# Nanobody replacements against a putative glutaredoxin

The target was a putative glutaredoxin from Metakinetoplastina.

Target sequence: MNNALDPAKAPQFLDMMLRRNKMVMVSATYCQFCTKLKMLLIELKHRFVSLEIDIIPNGREVFAEVVGRTGVHTVPQVFLNGKYFGGYDELVAMYRAGHLSAEIERG

Starting nanobody, numbered sequentially along its chain: EVQLLESGGGEVQPGGSLRLSCAASGFTLSDYLMSWYRQAPGKQREWVSTIFPDDRINYAESVKGRFTISRDNAKNTLYLQMSSLRAEDTAVYYCATFDLARFNITGGDGVYWGQGTLVTVKP

Folding the sequences together gives this model.
Amino acid sequence: MNNALDPAKAPQFLDMMLRRNKMVMVSATYCQFCTKLKMLLIELKHRFVSLEIDIIPNGREVFAEVVGRTGVHTVPQVFLNGKYFGGYDELVAMYRAGHLSAEIERG
Amino acid sequence: EVQLLESGGGEVQPGGSLRLSCAASGFTLSDYLMSWYRQAPGKQREWVSTIFPDDRINYAESVKGRFTISRDNAKNTLYLQMSSLRAEDTAVYYCATFDLARFNITGGDGVYWGQGTLVTVKP
Repeated sequence: MNNALDPAKAPQFLDMMLRRNKMVMVSATYCQFCTKLKMLLIELKHRFVSLEIDIIPNGREVFAEVVGRTGVHTVPQVFLNGKYFGGYDELVAMYRAGHLSAEIERG
Repeated sequence: EVQLLESGGGEVQPGGSLRLSCAASGFTLSDYLMSWYRQAPGKQREWVSTIFPDDRINYAESVKGRFTISRDNAKNTLYLQMSSLRAEDTAVYYCATFDLARFNITGGDGVYWGQGTLVTVKP
């Protein structure tokens, strides 16, 4: 068992990823909304790290930790500077309003 | 069968207090994260608070300092103690638990919901 991804260490792993990366997307590889949001961010040239909960060891425990912090039970979930920024609908709404890149740069 | 039954809602004056209960059956409540949500008329359902199996607790900013989540494992019951209530706290309150085994991005979010209990804070 990988100690860095031990279920008792899911909070520490998530904190480390959020601390080390400006933007983190909690994602699943089979999720079409996750893929659509990744493509949008790539097109707008915003960097992010994705945590693929169906691939990483203890991904289920990491996702449970995310759900417990945000109250959001779906993917994608995007964190910006360690704070919950939004999911697919929220980021697309910011994009359609013309604000998404400005919100990411501000924060 | 998993069931969650909320109770304790009612009418209260601003600044008042209420304690909500959520009786769980069909699973051991302390093995899962447990949350409270609320939904005001015409608004989306809003997360309120979570208690984890290891007793860590998170609150939404809007209720921090006013609401306290807790549970009684012997009674398999979740609680929400609400104080300093305001008009904007008026909502149907739901307890919920998340089951990773049922999580599905296309058809299910892995959440079991109660039927809700209404809290009305008078103007």

All structures and outcomes here were computed rather than measured, and real binding may differ.

## Round 1: F52M/L100Y/V111S

Three binder residues were replaced together: Phe52 in CDR2, which lay against target Glu65 and Gly68, and Leu100 and Val111 in CDR3, which touched target Arg60 and His73, respectively. The combination was predicted to weaken binding, so the starting design remained the template. The variant could not be placed reliably on the target, and the loss could not be assigned to any one replacement.

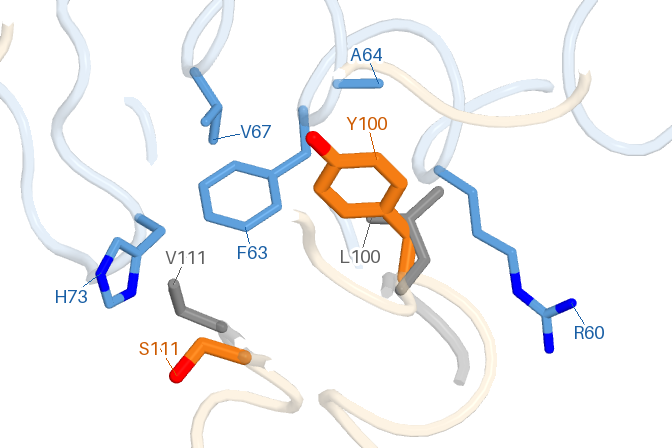
L100Y and V111S with target Arg60, Phe63, Ala64, Val67 and His73, showing old side chains in gray, new ones in orange and target residues in blue. Dashes in these pictures mark polar contacts in a single prediction; the text counts only contacts that most of the models share.

## Round 2: F98M

Methionine replaced CDR3 Phe98, whose ring rested on target Phe63, Val67 and His73. The modelled interaction got stronger, and F98M entered the template. Met98 contacted target Ala64 and Val67, while binder Ile105 gained contacts with target Ile53 and Val75. A slimmer, flexible side chain may have fitted the target helix better and let the rest of the loop settle.

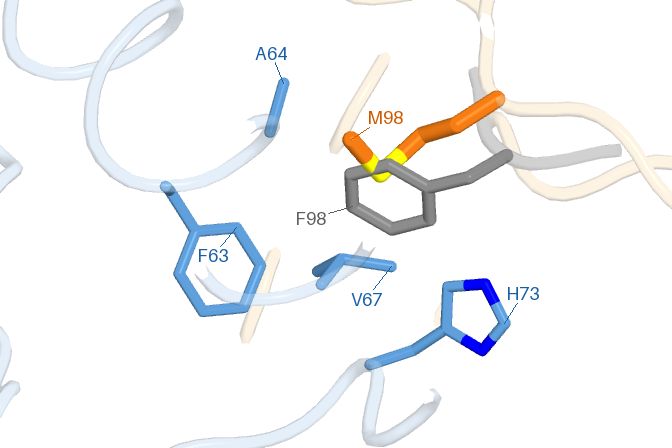
F98M beside target Phe63, Ala64, Val67 and His73.

## Round 3: Y32D

In the template, CDR1 Tyr32 touched target Met1 and hydrogen-bonded to the backbone of Met1, Asn2 and Asn3. Aspartate here gave a poorer predicted binder and was not kept. No dependable pose emerged, but a short, charged side chain probably could not reproduce the ring's reach or packing.

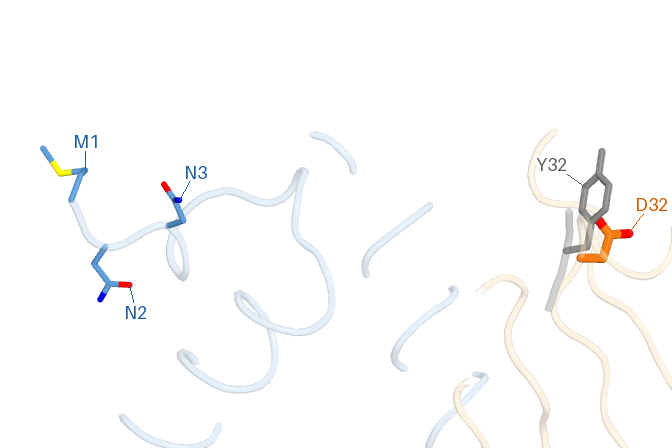
Y32D with target Met1, Asn2 and Asn3.

## Round 4: R56F

Phenylalanine replaced CDR2 Arg56, which formed a salt bridge with target Glu65 and leaned on target Pro11. Predicted binding weakened sharply, and arginine stayed. The new pose was uncertain, though the likely cost was the salt bridge, which an uncharged ring cannot form.

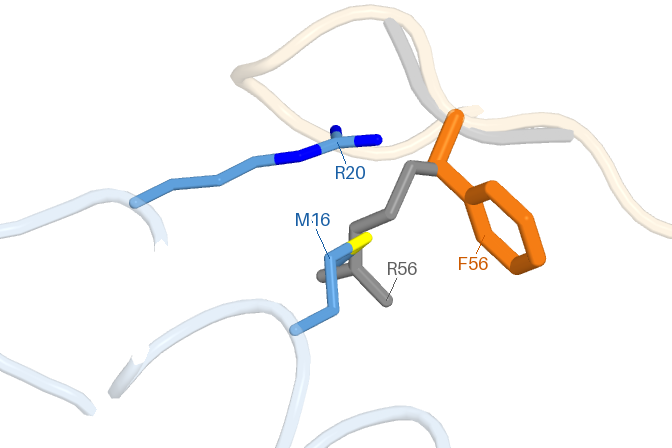
R56F with target Met16 and Arg20, the old binder laid onto the new pose.

## Round 5: F103L

CDR3 Phe103, which sat against target Phe63, became leucine. This made a better predicted binder and was carried forward. Leu103 kept the Phe63 contact and added a hydrogen bond from its backbone to target Arg60. Nearby, binder Ile105 gained a backbone-to-backbone hydrogen bond with target Val75, and binder Thr106 reached target Cys31. The smaller hydrophobic side chain plausibly let the loop's main chain approach the target more closely.

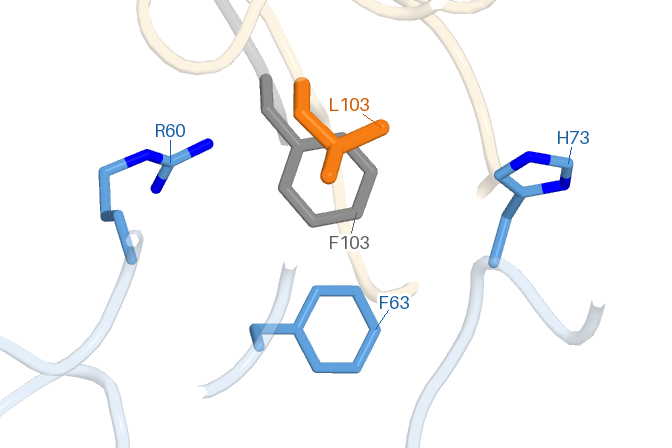
F103L alongside target Arg60, Phe63 and His73.

## Round 6: F52E

Glutamate took the place of binder Phe52, whose ring covered target Glu65 and Gly68. The modelled interaction got much weaker, leaving the template unchanged. No trustworthy contacts could be read from the variant. It probably suffered both from losing a flat surface over the helix glycine and from bringing a negative charge toward target Glu65.

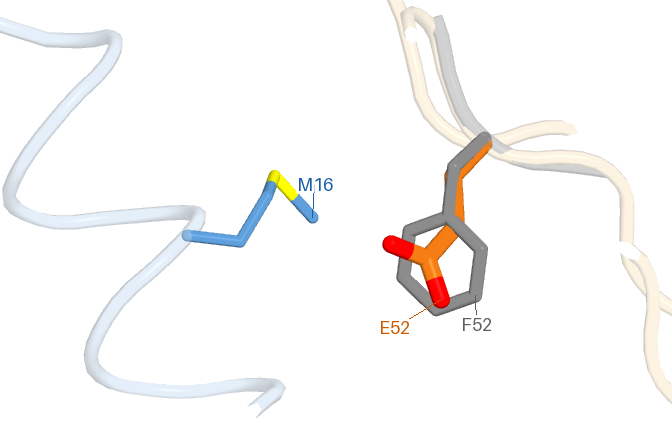
F52E with target Met16, the old binder superimposed on the new pose.

## Round 7: T106Y

CDR3 Thr106, in contact with target loop residues Tyr30 and Cys31, was changed to tyrosine. The result was a far poorer predicted binder and was set aside. Yet Tyr106 kept both contacts and hydrogen-bonded to the Cys31 backbone, while binder Leu33 gained a contact with target Ala64. These contacts did not explain the loss, although the bulky ring may have strained the loop.

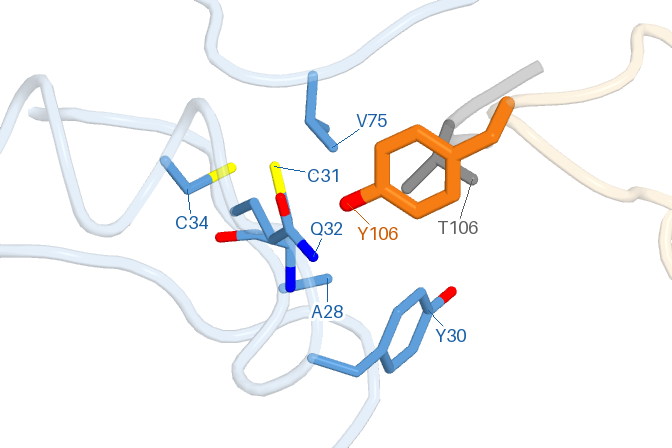
T106Y among target Ala28, Tyr30, Cys31, Gln32, Cys34 and Val75.

## Round 8: R56W

Tryptophan replaced binder Arg56, which touched target Pro11 and paired with Glu65, but also lay near the positive charge of target Arg69. The replacement was predicted to weaken binding greatly and was dropped. The variant had no well-defined pose. Together with R56F, this suggested that the salt bridge was worth more than either added aromatic surface or relief from the nearby like charge.

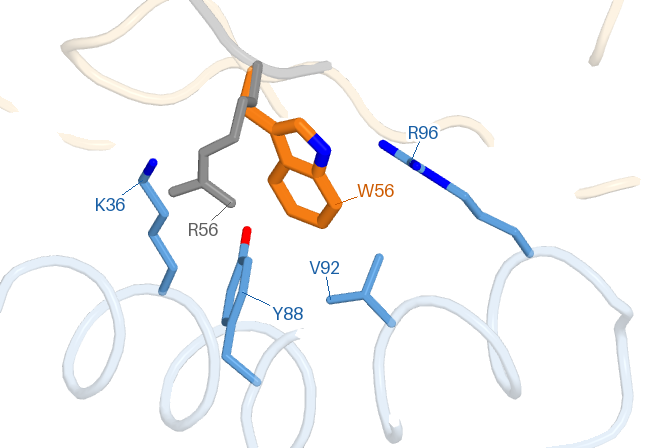
R56W with target Lys36, Tyr88, Val92 and Arg96, the old binder overlaid on the new pose.

## Round 9: G107T

CDR3 Gly107, which only grazed target Thr74, became threonine. The modelled interaction got much stronger, and G107T joined the template. Thr107 still made only marginal contact with Thr74, so the contacts did not account for the gain. One possibility is that a branched residue restricted a flexible stretch of backbone and favored the loop's bound shape.

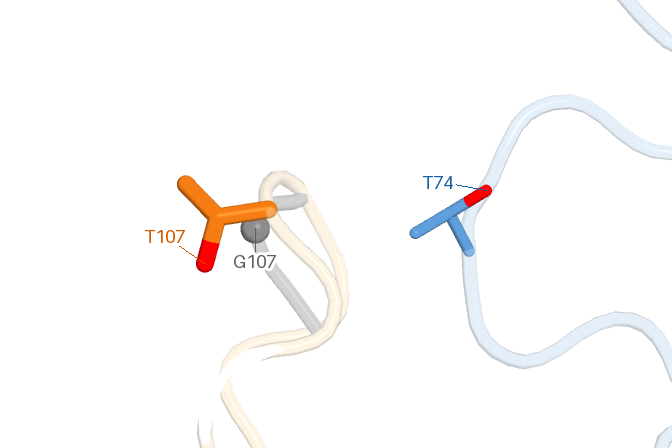
G107T near target Thr74.

## Round 10: D99N

Asparagine replaced CDR3 Asp99, which had no consistent contact with the target. Predicted binding was about the same, and the template kept aspartate. Asn99 found no steady partner either, suggesting that the charge here mattered little to the interface.

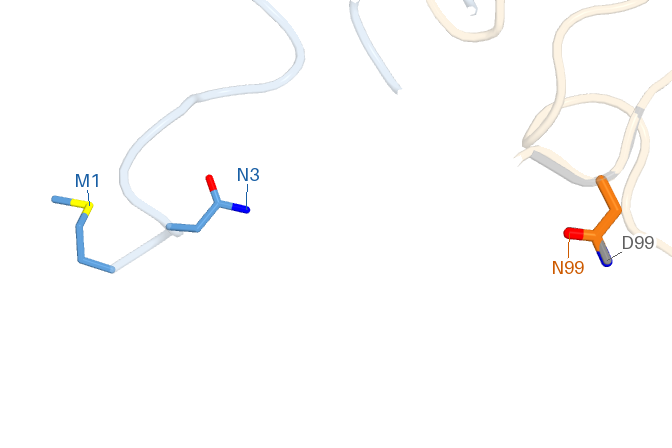
D99N with target Met1 and Asn3.

## Round 11: D31W

CDR1 Asp31, also without a lasting target contact, was exchanged for tryptophan. The variant was a comparable predicted binder and was not adopted. Even this large ring did not engage the target, probably because the position lay outside the contact surface.

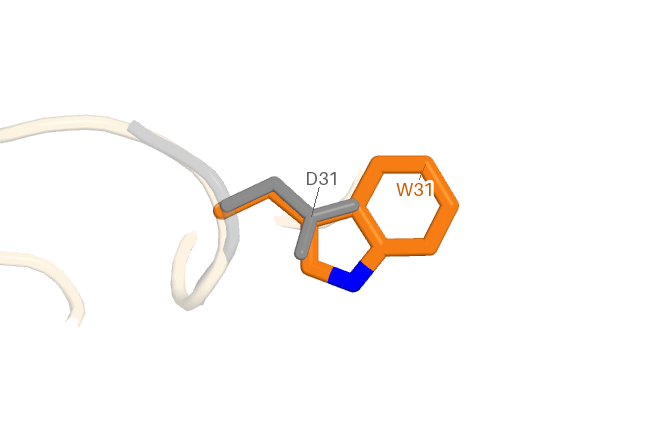
D31W, with no target residue close enough to be drawn.

## Round 12: L100D

Aspartate replaced binder Leu100, which nestled against target Arg60 and Ala64 and hydrogen-bonded to Arg60 through its backbone. This was predicted to weaken binding severely, so leucine stayed. The variant's placement was unreliable. Although an acid might seem a natural partner for target Arg60, the position probably needed nonpolar surface against Ala64, where burying a charge would be costly.

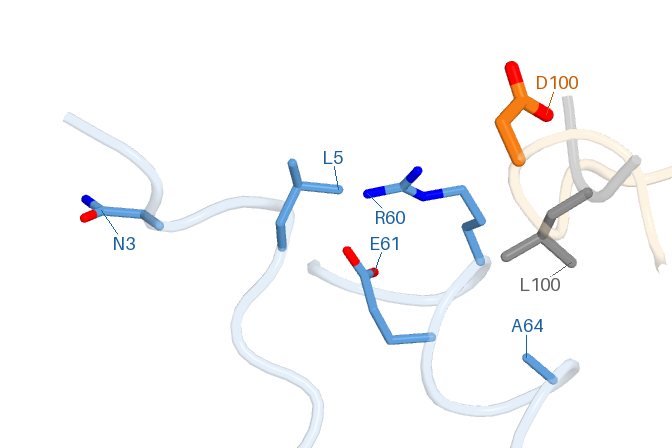
L100D with target Asn3, Leu5, Arg60, Glu61 and Ala64.

## Round 13: T50I

CDR2 Thr50, which touched target Gly68 and hydrogen-bonded to its backbone, became isoleucine. The modelled interaction got weaker, and the template retained threonine. Ile50 still touched Gly68 but lacked the hydrogen bond, and binder framework residue Trp47 lost its contact with target Arg69. The threonine hydroxyl likely helped hold this part of the binder against the helix.

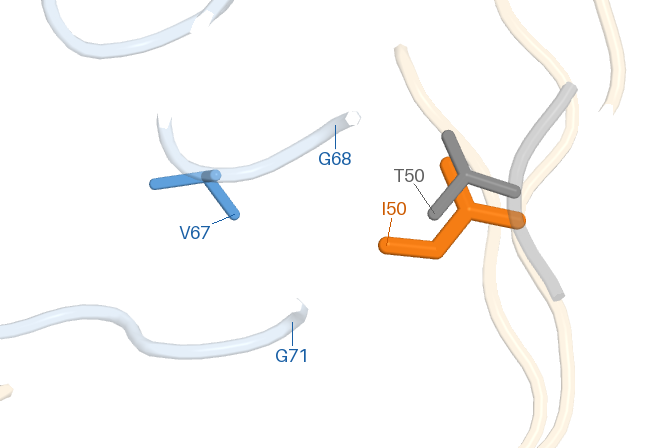
T50I beside target Val67, Gly68 and Gly71.

## Round 14: V111W

Binder Val111, resting against target His73, was replaced by tryptophan. A much poorer predicted binder resulted, and valine was kept. Trp111 reached target Val67 as well as His73, but binder Ile105 lost its backbone hydrogen bond with target Val75, and binder Thr106 lost contact with target Tyr30. The added bulk appeared to gain local contact by displacing another part of CDR3.

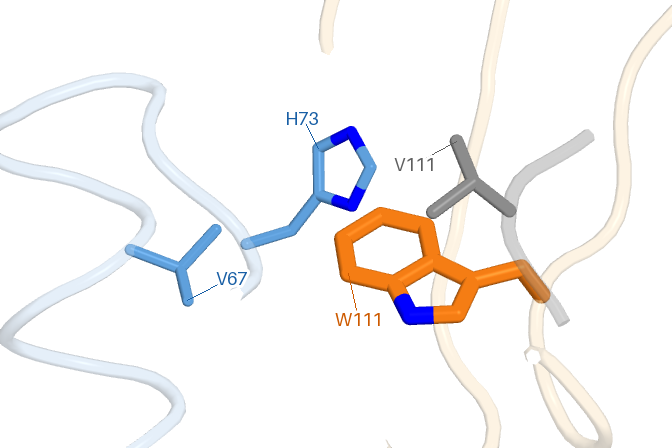
V111W with target Val67 and His73.

## Round 15: F52Y

Tyrosine replaced binder Phe52, adding a hydroxyl to the ring that lay over target Glu65 and Gly68. The modelled interaction was essentially unchanged, and phenylalanine remained in the template. Tyr52 preserved both contacts and hydrogen-bonded to the side chain and backbone of Glu65. The ring seemed to be what mattered, with the new bonds perhaps only repaying the cost of displacing water.

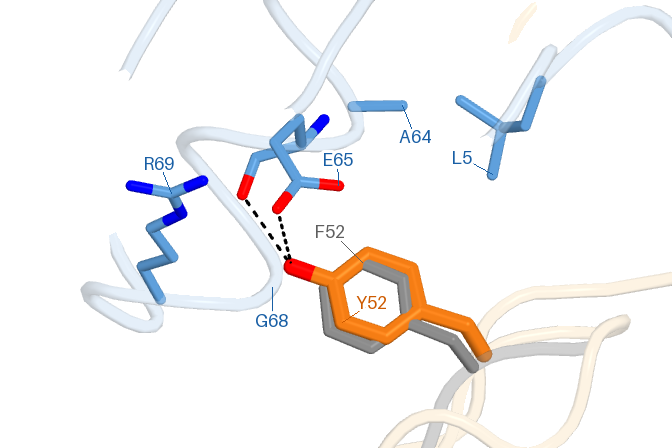
F52Y among target Leu5, Ala64, Glu65, Gly68 and Arg69.

## Round 16: D55G/L100P/N104D

This round changed CDR2 Asp55 to glycine, CDR3 Leu100 to proline and CDR3 Asn104 to aspartate. Of the old residues, only Leu100 had steady target contacts, with Arg60 and Ala64. The combination was predicted to strengthen binding and became the template.

Pro100 kept the backbone hydrogen bond to Arg60 and the Ala64 contact, but no longer packed against Arg60. Gly55 had no steady target partner, and Asp104 merely brushed target His73. Binder Leu33 gained contact with target Ala64, as did binder Leu103 with target His73. Proline may have stiffened the loop while keeping the position nonpolar, but no variant separated the three effects.

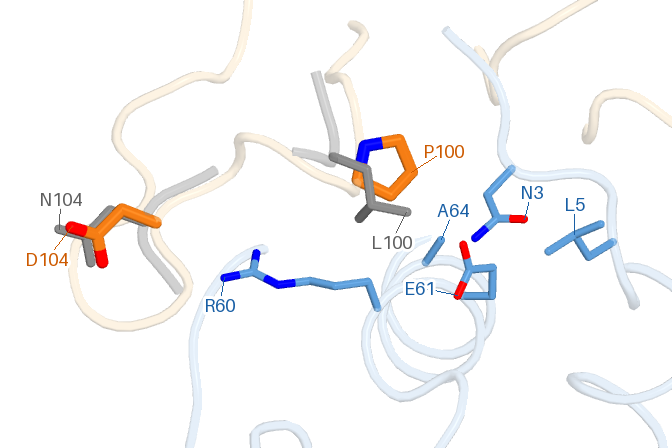
L100P and N104D with target Asn3, Leu5, Arg60, Glu61 and Ala64.

## The best predicted design

The round 16 variant ranked highest and was a far better predicted binder than the start. It carried D55G/F98M/L100P/F103L/N104D/G107T, and its interface was modelled with confidence.

Final sequence: EVQLLESGGGEVQPGGSLRLSCAASGFTLSDYLMSWYRQAPGKQREWVSTIFPDGRINYAESVKGRFTISRDNAKNTLYLQMSSLRAEDTAVYYCATMDPARLDITTGDGVYWGQGTLVTVKP

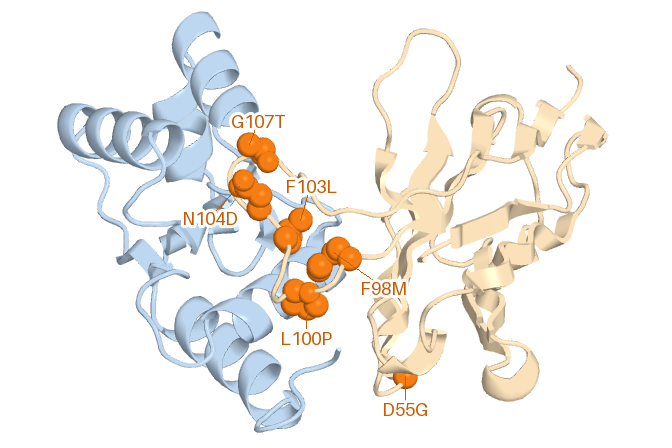
The whole final complex, with the target in pale blue, the binder in pale orange and side chains that differ from the start as orange spheres.

## What the predictions favored

The modelled interface centered on the target's helical stretch from Arg60 to Thr70 and the loop that follows. In CDR2, the predictions favored a small hydroxyl-bearing residue at 50 for the target Gly68 backbone, phenylalanine or tyrosine at 52, and arginine at 56 opposite target Glu65. Binder Leu33 and Asn58 and framework residues Tyr37, Trp47 and Trp113 also contacted this region, but were never varied.

In CDR3, the predictions favored moderately sized nonpolar side chains: methionine at 98, leucine at 103 and valine at 111, with leucine at 100 or, as part of a combined replacement, proline. Threonine was preferred to tyrosine at 106 and strongly to glycine at 107. The better designs had backbone hydrogen bonds from binder positions 100 and 103 to target Arg60, and from binder Ile105 to target Val75.

The predictions disfavored acids at binder positions 32, 52 and 100, aromatic rings at 56, isoleucine at 50, and large rings at 106 and 111. The replacements tried at 31 and 99 made little difference. Extra contacts alone were a poor guide, and the predictions tended to favor side chains that left CDR3 room to lie against the target.